Side-chain substitutions in a minibinder designed against xylose isomerase

The target was a bacterial xylose isomerase, with the sequence: MQYSLCIGAYPGQDALYHLRKIKEHGFGGLELYAWWQLGDLSAFAREQEKIGAGIIATCTKEFNLVDPAKREDYLAGLRETIEACRVLGTRSIITQTGAVREGVPREEQRDAMVETLKRSAQLLEGTDLVLEVEPLNGLVDHPGHFLQASGESAEVIDRVGSDRVKLVFDVYHQQITEGNVIRNAVQYAPQINHYHIADNPGRKQPGTGELNYINILRAIRDTGFNGYVGLECGYTTDTDEALLRFKEEIASKV

The starting binder was a 64-residue minibinder: SEVRADYEHLEQYPDPFQLRAMLQMQVATLKRKLDEDPDDAKIRQQYQDAQEVYAEFKRKYLGE

Folding the sequences together gives this model.
């Protein structure tokens, strides 16, 4: 498995600066939500080739999976995102679910999500892309977000029934939501295609909080996971120093 | 503007951590593009809008 960095690791710096730092440190690539902010994607892809590092994950343009009235907009945005990924050489597309719709039975919203994700899987046929649904914590960061718990998330993925639609397991979010992060990461490994890491409390780099990241990353490795583990965190020191310490004190022991 | 519409779209599902990163990146990206083509009025307006949106974000979410 490889490690990726998320945009914002170097505050006030653009995506190309991040790619140069990724190459310098030997990270696997950059994660960046708003691909539409990059401008001319063909020109950006040429800069990726010059640097020797690229965007390995981006996000859908629309976020709402729980409202059938939003489905066509979601699928249109996904079509645009698929084309952006083709130009950039990106293979992971991360998606959120949207907020709980008040007054609508939860099962109805879950069914709408499964239907939109099944149609998303059809758009991904013939590509090397994976759409990755990310459960988020509603206690601290995303009040009212629909999909939060690992078990419900895995059930959704199983109902969609496509190799093209999987989960992001964000250790930070799942620690806040339900704990048991090693048990859940192992149990739901068949449905997971991407990991995000940050420490808790504070959402800073691994080693600054209560999570035992050496043990967590060993458990993830031992599932046979061969994808990306993205550092989606802030940094308590100079970023270059923090990344060197992450590699020396955590990653080297996995 | 396109920049403001994008901010309002993203604000529908706010995560201040992610939103901060995207707004900072957008400012930096538009600054670089403007330095490369200083006579492009559209890029100049987009850069000004991005700075205004980021200032608004800081006041609303960071207490600045």
């Amino acid at each position: 498995m490889q490690y990726s960095l998320c945009i914002g690791a170097y505050p006030g710096q653009d995506a190309l600066y991040h790619l140069r730092k990724i190459k310098e440190h030997g990270f696997g690539g950059l994660e960046l939500y708003a691909w539409w902010q990059l401008g001319d994607l063909s020109a950006f892809a040429r800069e990726q080739e010059k640097i020797g590092a690229g965007i390995i994950a981006t996000c859908t343009k629309e976020f709402n999976l729980v409202d059938p009235a939003k489905r066509e907009d979601y699928l249109a945005g996904l079509r645009e995102t698929i084309e952006a990924c083709r130009v950039l050489g990106t293979r992971s597309i991360i998606t959120q679910t949207g907020a709980v719709r008040e007054g609508v039975p939860r099962e109805e919203q879950r069914d709408a999500m499964v239907e939109t994700l099944k149609r998303s899987a059809q758009l991904l046929e013939g590509t090397d892309l994976v759409l990755e649904v990310e459960p988020l914590n509603g206690l601290v960061d995303h009040p009212g977000h629909f999909l939060q718990a690992s078990g419900e998330s895995a059930e959704v993925i199983d109902r969609v029934g496509s190799d093209r639609v999987k989960l992001v397991f964000d250790v930070y979010h799942q620690q806040i939501t339900e704990g048991n992060v090693i048990r859940n990461a192992v149990q739901y490994a068949p449905q997971i295609n991407h990991y995000h890491i940050a420490d808790n409390p504070g959402r800073k780099q691994p080693g600054t909080g209560e999570l035992n990241y050496i043990n967590i990353l060993r458990a993830i490795r031992d599932t046979g996971f061969n994808g990306y583990v993205g550092l989606e965190c802030g940094y308590t020191t100079d970023t270059d120093e923090a990344l060197l310490r992450f590699k020396e004190e955590i990653a080297s022991k996995v | 503007s396109e920049v403001r519409a994008d901010y309002e779209h993203l604000e529908q599902y706010p995560d201040p951590f992610q939103l901060r990163a995207m707004l900072q990146m957008q400012v930096a990206t538009l600054k670089r593009k403007l330095d490369e083509d200083p006579d492009d009025a559209k890029i100049r307006q987009q850069y000004q809008d991005a700075q205004e949106v980021y200032a608004e974000f800081k006041r609303k979410y960071l207490g600045e």

All structures and outcomes described here were computed from models of the binding interface, not measured.

Taken together, the binder substitutions Met22→His and Ala28→Leu appeared to strongly disfavor predicted binding, so the starting design remained the baseline. His22 kept methionine's packing on target Tyr33 and Ala34 and added hydrogen bonds to their backbone, while Leu28 exchanged contact with target Asp14 for Gly12. Binder Tyr13 also lost its hydrogen bond to target Asn64. A polar ring at 22 or extra bulk at 28 may have fitted poorly.

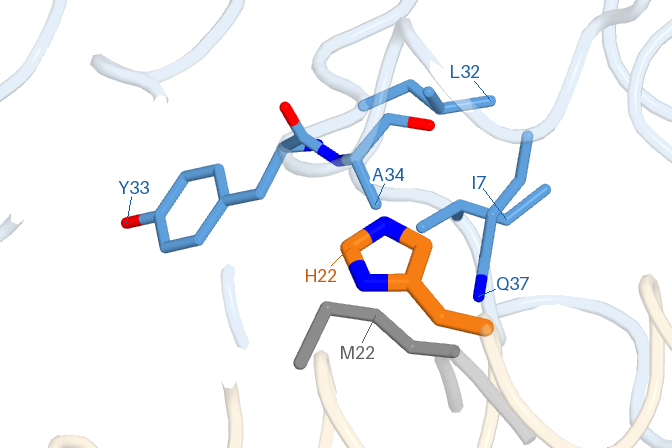
Met22→His beside target Tyr33, Ala34 and Gln37, with the old side chain in gray, the new in orange and target residues in blue. The close-ups each come from a single predicted structure, whose polar contacts are dashed; the text counts only contacts that most of the models share.

With His9→Lys and Met22→Ile, predicted engagement with the target intensified, and this mutant became the baseline. On the first helix, Lys9 replaced a hydrogen bond to the backbone of target Lys61 with a salt bridge to Glu62. On the second, Ile22 preserved the nonpolar packing on target Tyr33 and Ala34, and binder Ala21 and Met25 gained contact with target Tyr33 and Leu38, respectively. The second helix may have seated better, although neither substitution could be credited alone.

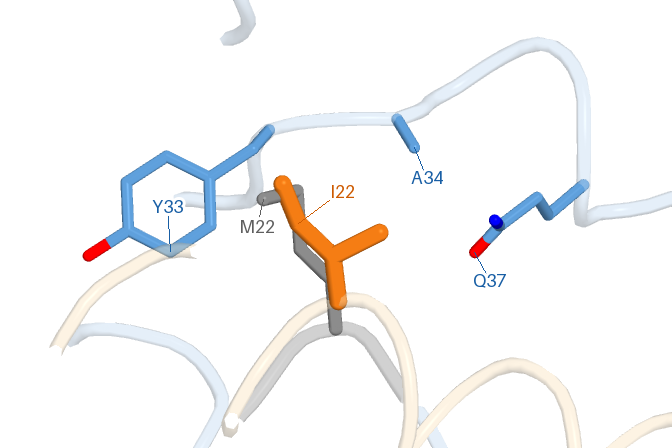
Met22→Ile with target Tyr33, Ala34 and Gln37.

Met25→Tyr with Arg32→Phe left modelled binding far below the baseline. Tyr25 still packed on target Ile7, Gln37 and Leu38, but reached Asp14 and Ala15 instead of Ala34. Phe32 gave up the salt bridge to target Asp14 and found no stable partner. Neighboring binder residues also lost packing, suggesting that a rigid ring at 25 might have disturbed the helix's fit.

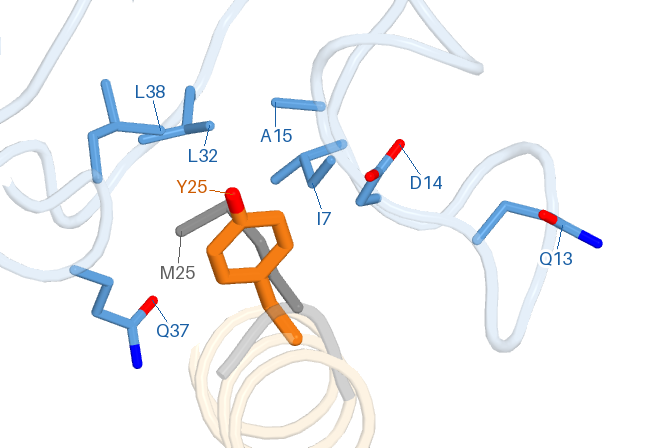
Met25→Tyr among target Ile7, Asp14, Ala15, Gln37 and Leu38.

The single substitution Ala21→Trp seemed to hurt predicted binding badly. Alanine had rested on target Ile7 and Tyr33, whereas tryptophan contacted Ile7, Gly8, Leu32 and the backbone of Gln13. The whole binder shifted, and its Asp6, Tyr13 and Asp15 lost hydrogen bonds to target Trp36, Asn64 and His142, respectively. There was probably too little room for an indole ring.

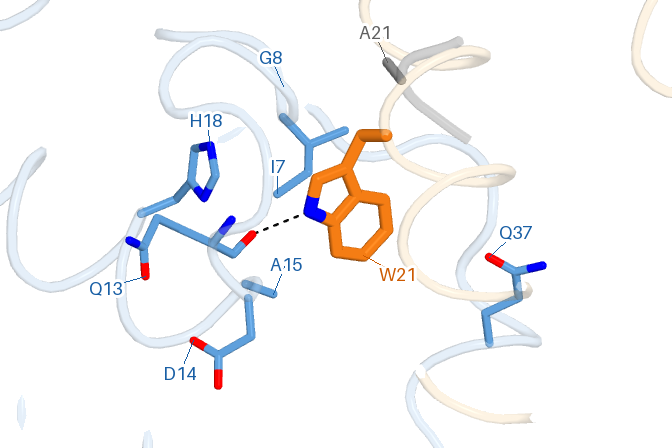
Ala21→Trp near target Ile7, Gly8 and Gln13.

A large decrease in binding was predicted for Leu10→Ser with Arg32→Phe. Leu10 had only grazed target Phe63, and serine made no lasting contact. Phe32 again forfeited the salt bridge to target Asp14, and binder Asp6 and Tyr13 lost hydrogen bonds to target Trp36 and Asn64. Either the loss of a nonpolar side chain at 10 or the ring at 32 could have been responsible.

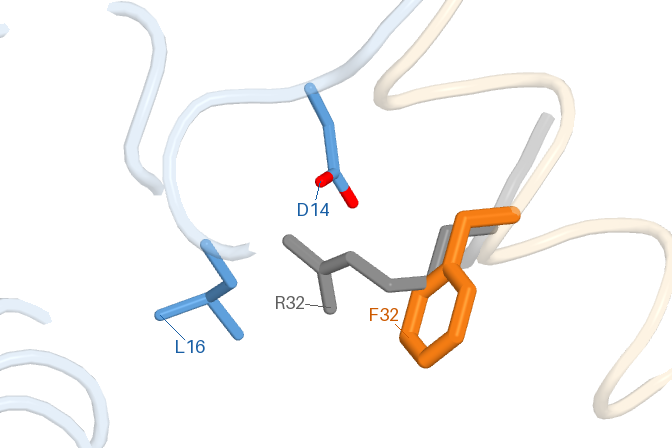
Arg32→Phe beside target Asp14 and Leu16.

As a pair, Met25→His and Ala28→Ser appeared highly unfavorable for modelled binding. His25 formed hydrogen bonds to target Gln37 and the Ala15 backbone but lost methionine's packing on Ala34 and Leu38. Ser28 added hydrogen bonds to the backbone of target Gly12 and Gln13. Polar groups must shed water to enter an interface, and these new bonds may not have repaid that cost.

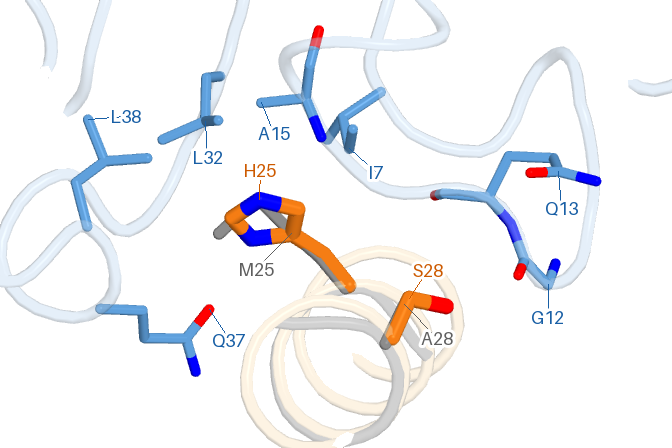
Met25→His and Ala28→Ser with target Ile7, Gly12, Gln13, Ala15 and Gln37.

The Gln18→Met mutant was predicted to engage the target more strongly and became the baseline. Methionine retained the packing on target Tyr33 while dropping glutamine's hydrogen bond to Gln96, and binder Tyr13 and Asp15 also lost hydrogen bonds. A nonpolar chain may have suited the aromatic ring in this version of the binder, but the contacts did not clearly explain the gain.

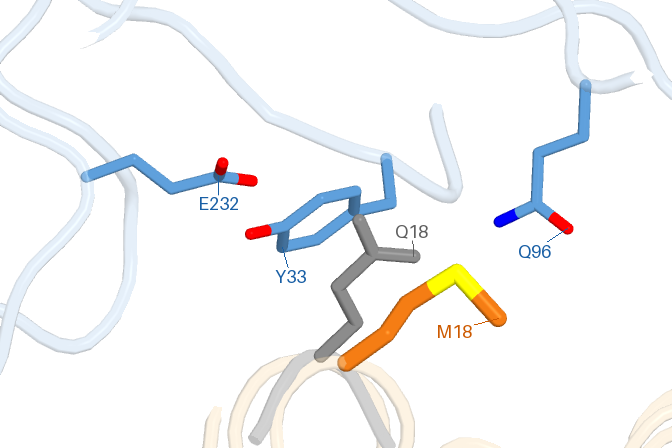
Gln18→Met with target Tyr33, Gln96 and Glu232.

Relative to this baseline, Ala21→Val with Lys33→Asn sharply reduced computed binding. Val21 added target Gly8 to its contacts with Ile7 and Tyr33, while binder Gln24 and Met25 lost packing on target Pro11 and Ala34. Asn33 lost lysine's marginal contact with target Leu38 and Gly39. Given the tryptophan result, crowding at 21 was the likelier cause, although it was not isolated here.

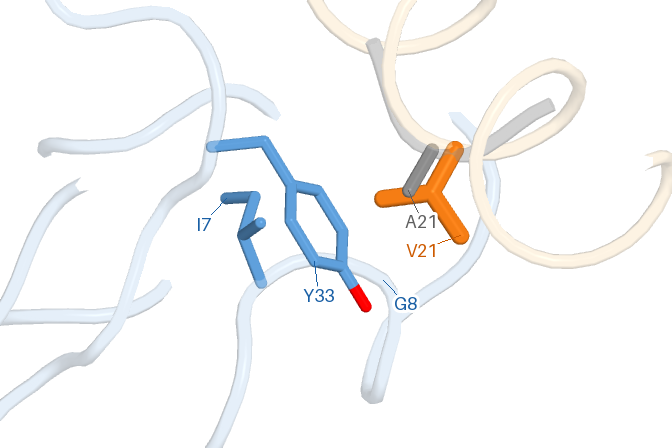
Ala21→Val against target Ile7, Gly8 and Tyr33.

Lys9→Asn seemed to do little to predicted binding, and lysine was retained. The salt bridge to target Glu62 gave way to glancing contact with Lys61 and Glu62. That charge pair therefore probably contributed little, which pointed indirectly to Ile22 as the source of the earlier gain.

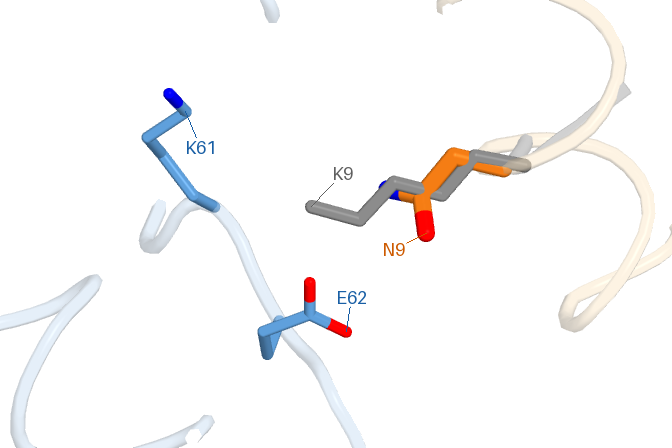
Lys9→Asn beside target Lys61 and Glu62.

An increase in binding was predicted for Pro14→Phe with Lys33→Phe, and both were carried into the baseline. In the loop between the binder's helices, proline had made no consistent contact, whereas Phe14 packed on target Tyr33, Cys59 and Phe63. Binder Phe33 settled on target Gly39, and binder Leu10 and Tyr13 gained packing on target Trp36 and Gly98, respectively. Filling the hydrophobic patch beside position 14 was a plausible explanation, though the substitutions were not separated.

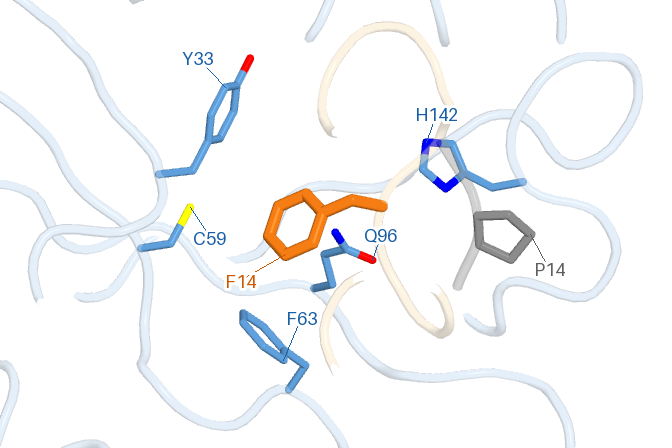
Pro14→Phe near target Tyr33, Cys59 and Phe63, with the old binder laid onto the new pose.

In combination, Met25→Arg and Phe33→Met appeared to disfavor predicted binding. Arg25 hydrogen-bonded to target Gln37 and packed on Ile7 and Asp14, but lost methionine's contacts with Leu32 and Leu38. Binder Met33 did not maintain the contact with target Gly39. A charged group was probably a poor match for the aliphatic residues around position 25.

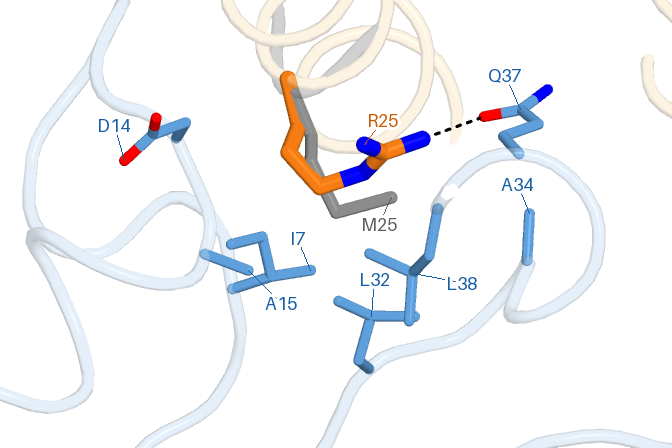
Met25→Arg among target Ile7, Asp14, Leu32, Gln37 and Leu38.

Predicted engagement remained steady with Met18→Tyr, and the baseline was unchanged. Tyrosine kept the packing on target Tyr33 and His142 and added hydrogen bonds to His173, Arg203 and Glu232, while binder Phe14 lost contact with target Tyr33. That loss, or the cost of burying polar groups, may have offset the new bonds.

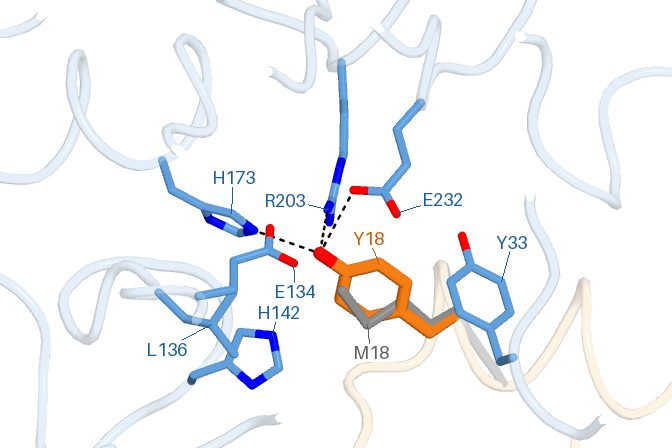
Met18→Tyr with target Tyr33, His142, His173, Arg203 and Glu232.

Phe33→Leu gave modelled binding comparable to the baseline and was not adopted. Leucine lost the contact with target Gly39, while binder Thr29 gained packing on target Leu38 and binder Met25 lost it on Gln37. The ring at 33 thus seemed dispensable, suggesting that Phe14 and Arg25 had mattered more in their respective pairs.

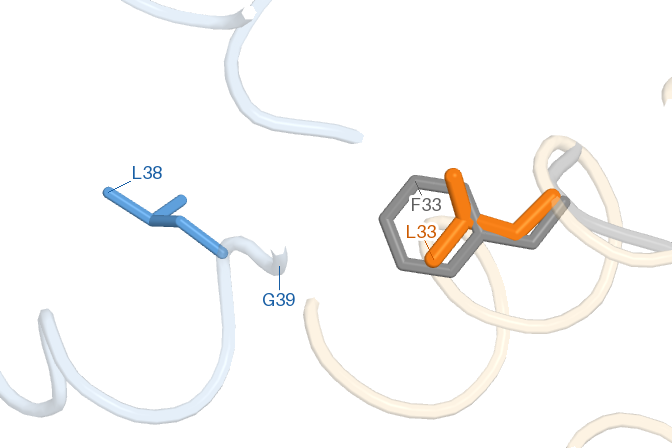
Phe33→Leu beside target Leu38 and Gly39.

Met18→Gln with Ala28→Gly seemed neither to help nor to hurt predicted binding. Gln18 kept contact with target Tyr33 and traded packing on His142 for a hydrogen bond to Glu232. Gly28 only brushed target Gly12 and Asp14, where alanine had packed on Gln13 and Asp14. Methionine's earlier advantage may have depended on its surroundings, which now included binder Phe14.

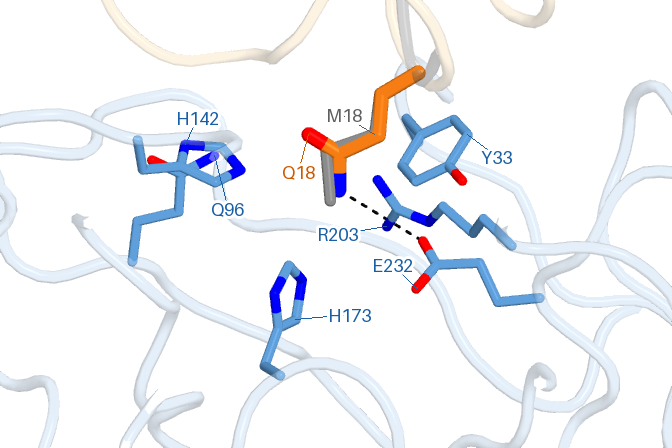
Met18→Gln with target Tyr33, His142 and Glu232.

No appreciable change in binding was predicted for Lys9→Arg with Phe14→Leu. Arg9 kept the salt bridge to target Glu62 and added a hydrogen bond to the Lys61 backbone. Leu14 retained only Phe63 among phenylalanine's target partners, but binder Ala21 and Ile22 regained packing on target Tyr33 and Ala34, respectively. A smaller hydrophobic residue apparently sufficed at 14, at least alongside Arg9.

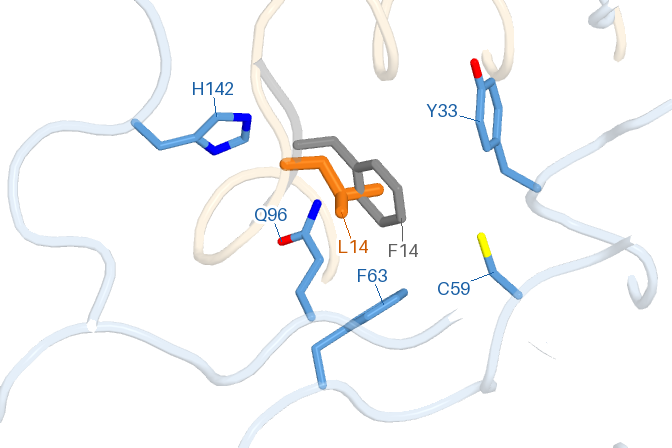
Phe14→Leu near target Tyr33, Cys59 and Phe63.

Together, Arg32→Met and Phe33→Tyr appeared neutral for predicted binding. Met32 lost the salt bridge and lay only loosely against target Asp14 and Leu16, while binder Tyr33 kept contact with target Gly39 and hydrogen-bonded to the Leu38 backbone. Unless that bond compensated, the salt bridge was not essential, and its loss alone would not account for the Phe32 mutants.

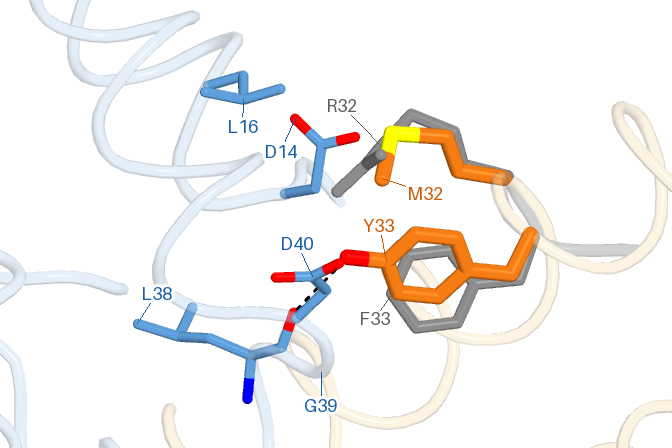
Phe33→Tyr and Arg32→Met with target Asp14, Leu16, Leu38 and Gly39.

The mutant carrying Lys9→His and Met18→Gln was expected to engage the target about as well as the baseline. His9 contacted target Glu62 through a hydrogen bond in place of the salt bridge, and Gln18 again exchanged target His142 for Glu232. Restoring both starting residues at little cost reinforced the impression that these positions were permissive.

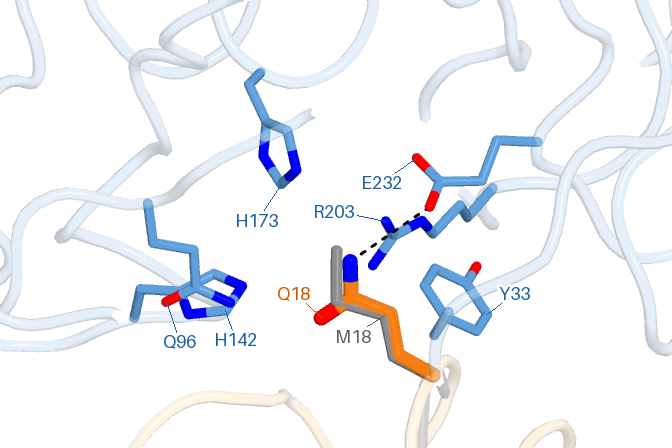
Met18→Gln near target Tyr33, Gln96, His142 and Glu232.

With Met18→Ile and Gln26→Leu, computed binding was similar to the baseline, which again stood. Ile18 packed on target Tyr33 and Glu232 rather than Tyr33 and His142, and binder Phe14 lost contact with target Tyr33. Leu26 rested on target Gln37 as glutamine had, so added hydrophobicity there brought no evident benefit.

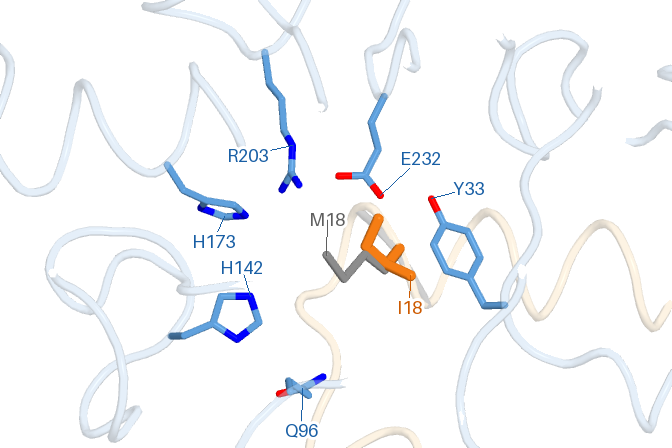
Met18→Ile with target Tyr33, His142 and Glu232.

The best design overall combined His9→Lys, Pro14→Phe, Gln18→Met, Met22→Ile and Lys33→Phe. It had a confidently modelled interface and was predicted to bind far better than the starting design.

Its sequence was: SEVRADYEKLEQYFDPFMLRAILQMQVATLKRFLDEDPDDAKIRQQYQDAQEVYAEFKRKYLGE

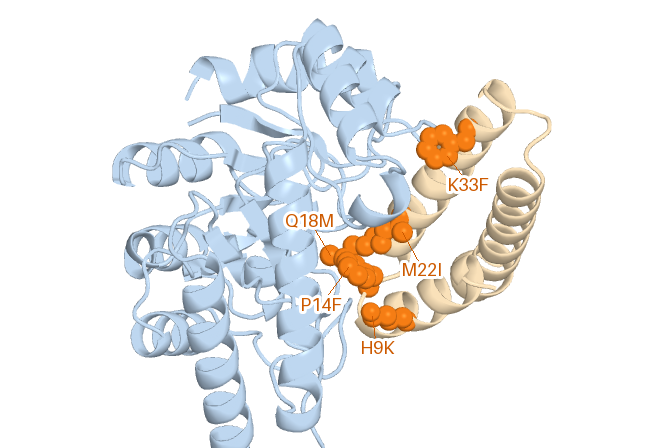
The final complex, with the target in pale blue, the binder in pale orange and side chains differing from the start as orange spheres.

Overall, the predictions favored closely fitting nonpolar side chains at the center of the interface. These were phenylalanine or leucine at binder position 14 against target Phe63, alanine at 21 against target Ile7, isoleucine at 22 against target Tyr33, and methionine at 25 among target Ile7, Leu32 and Leu38. Position 28 appeared best kept small, as alanine or glycine. Binder Asp6, Tyr13, Asp15 and Phe17 also carried contacts, to target Trp36, Phe63, Arg203 and Glu232 respectively, but were never varied. Positions 9, 18 and 33 accepted several side chains in the later baselines, and position 26 tolerated leucine.

The predictions argued most directly against bulk at 21. Mutants with tyrosine, histidine or arginine at 25, histidine at 22, leucine or serine at 28, serine at 10 or phenylalanine at 32 also fared poorly, although each carried another substitution. Extra hydrogen bonds repeatedly failed to improve modelled binding, so the predictions favored preserving the nonpolar fit over adding polar contacts.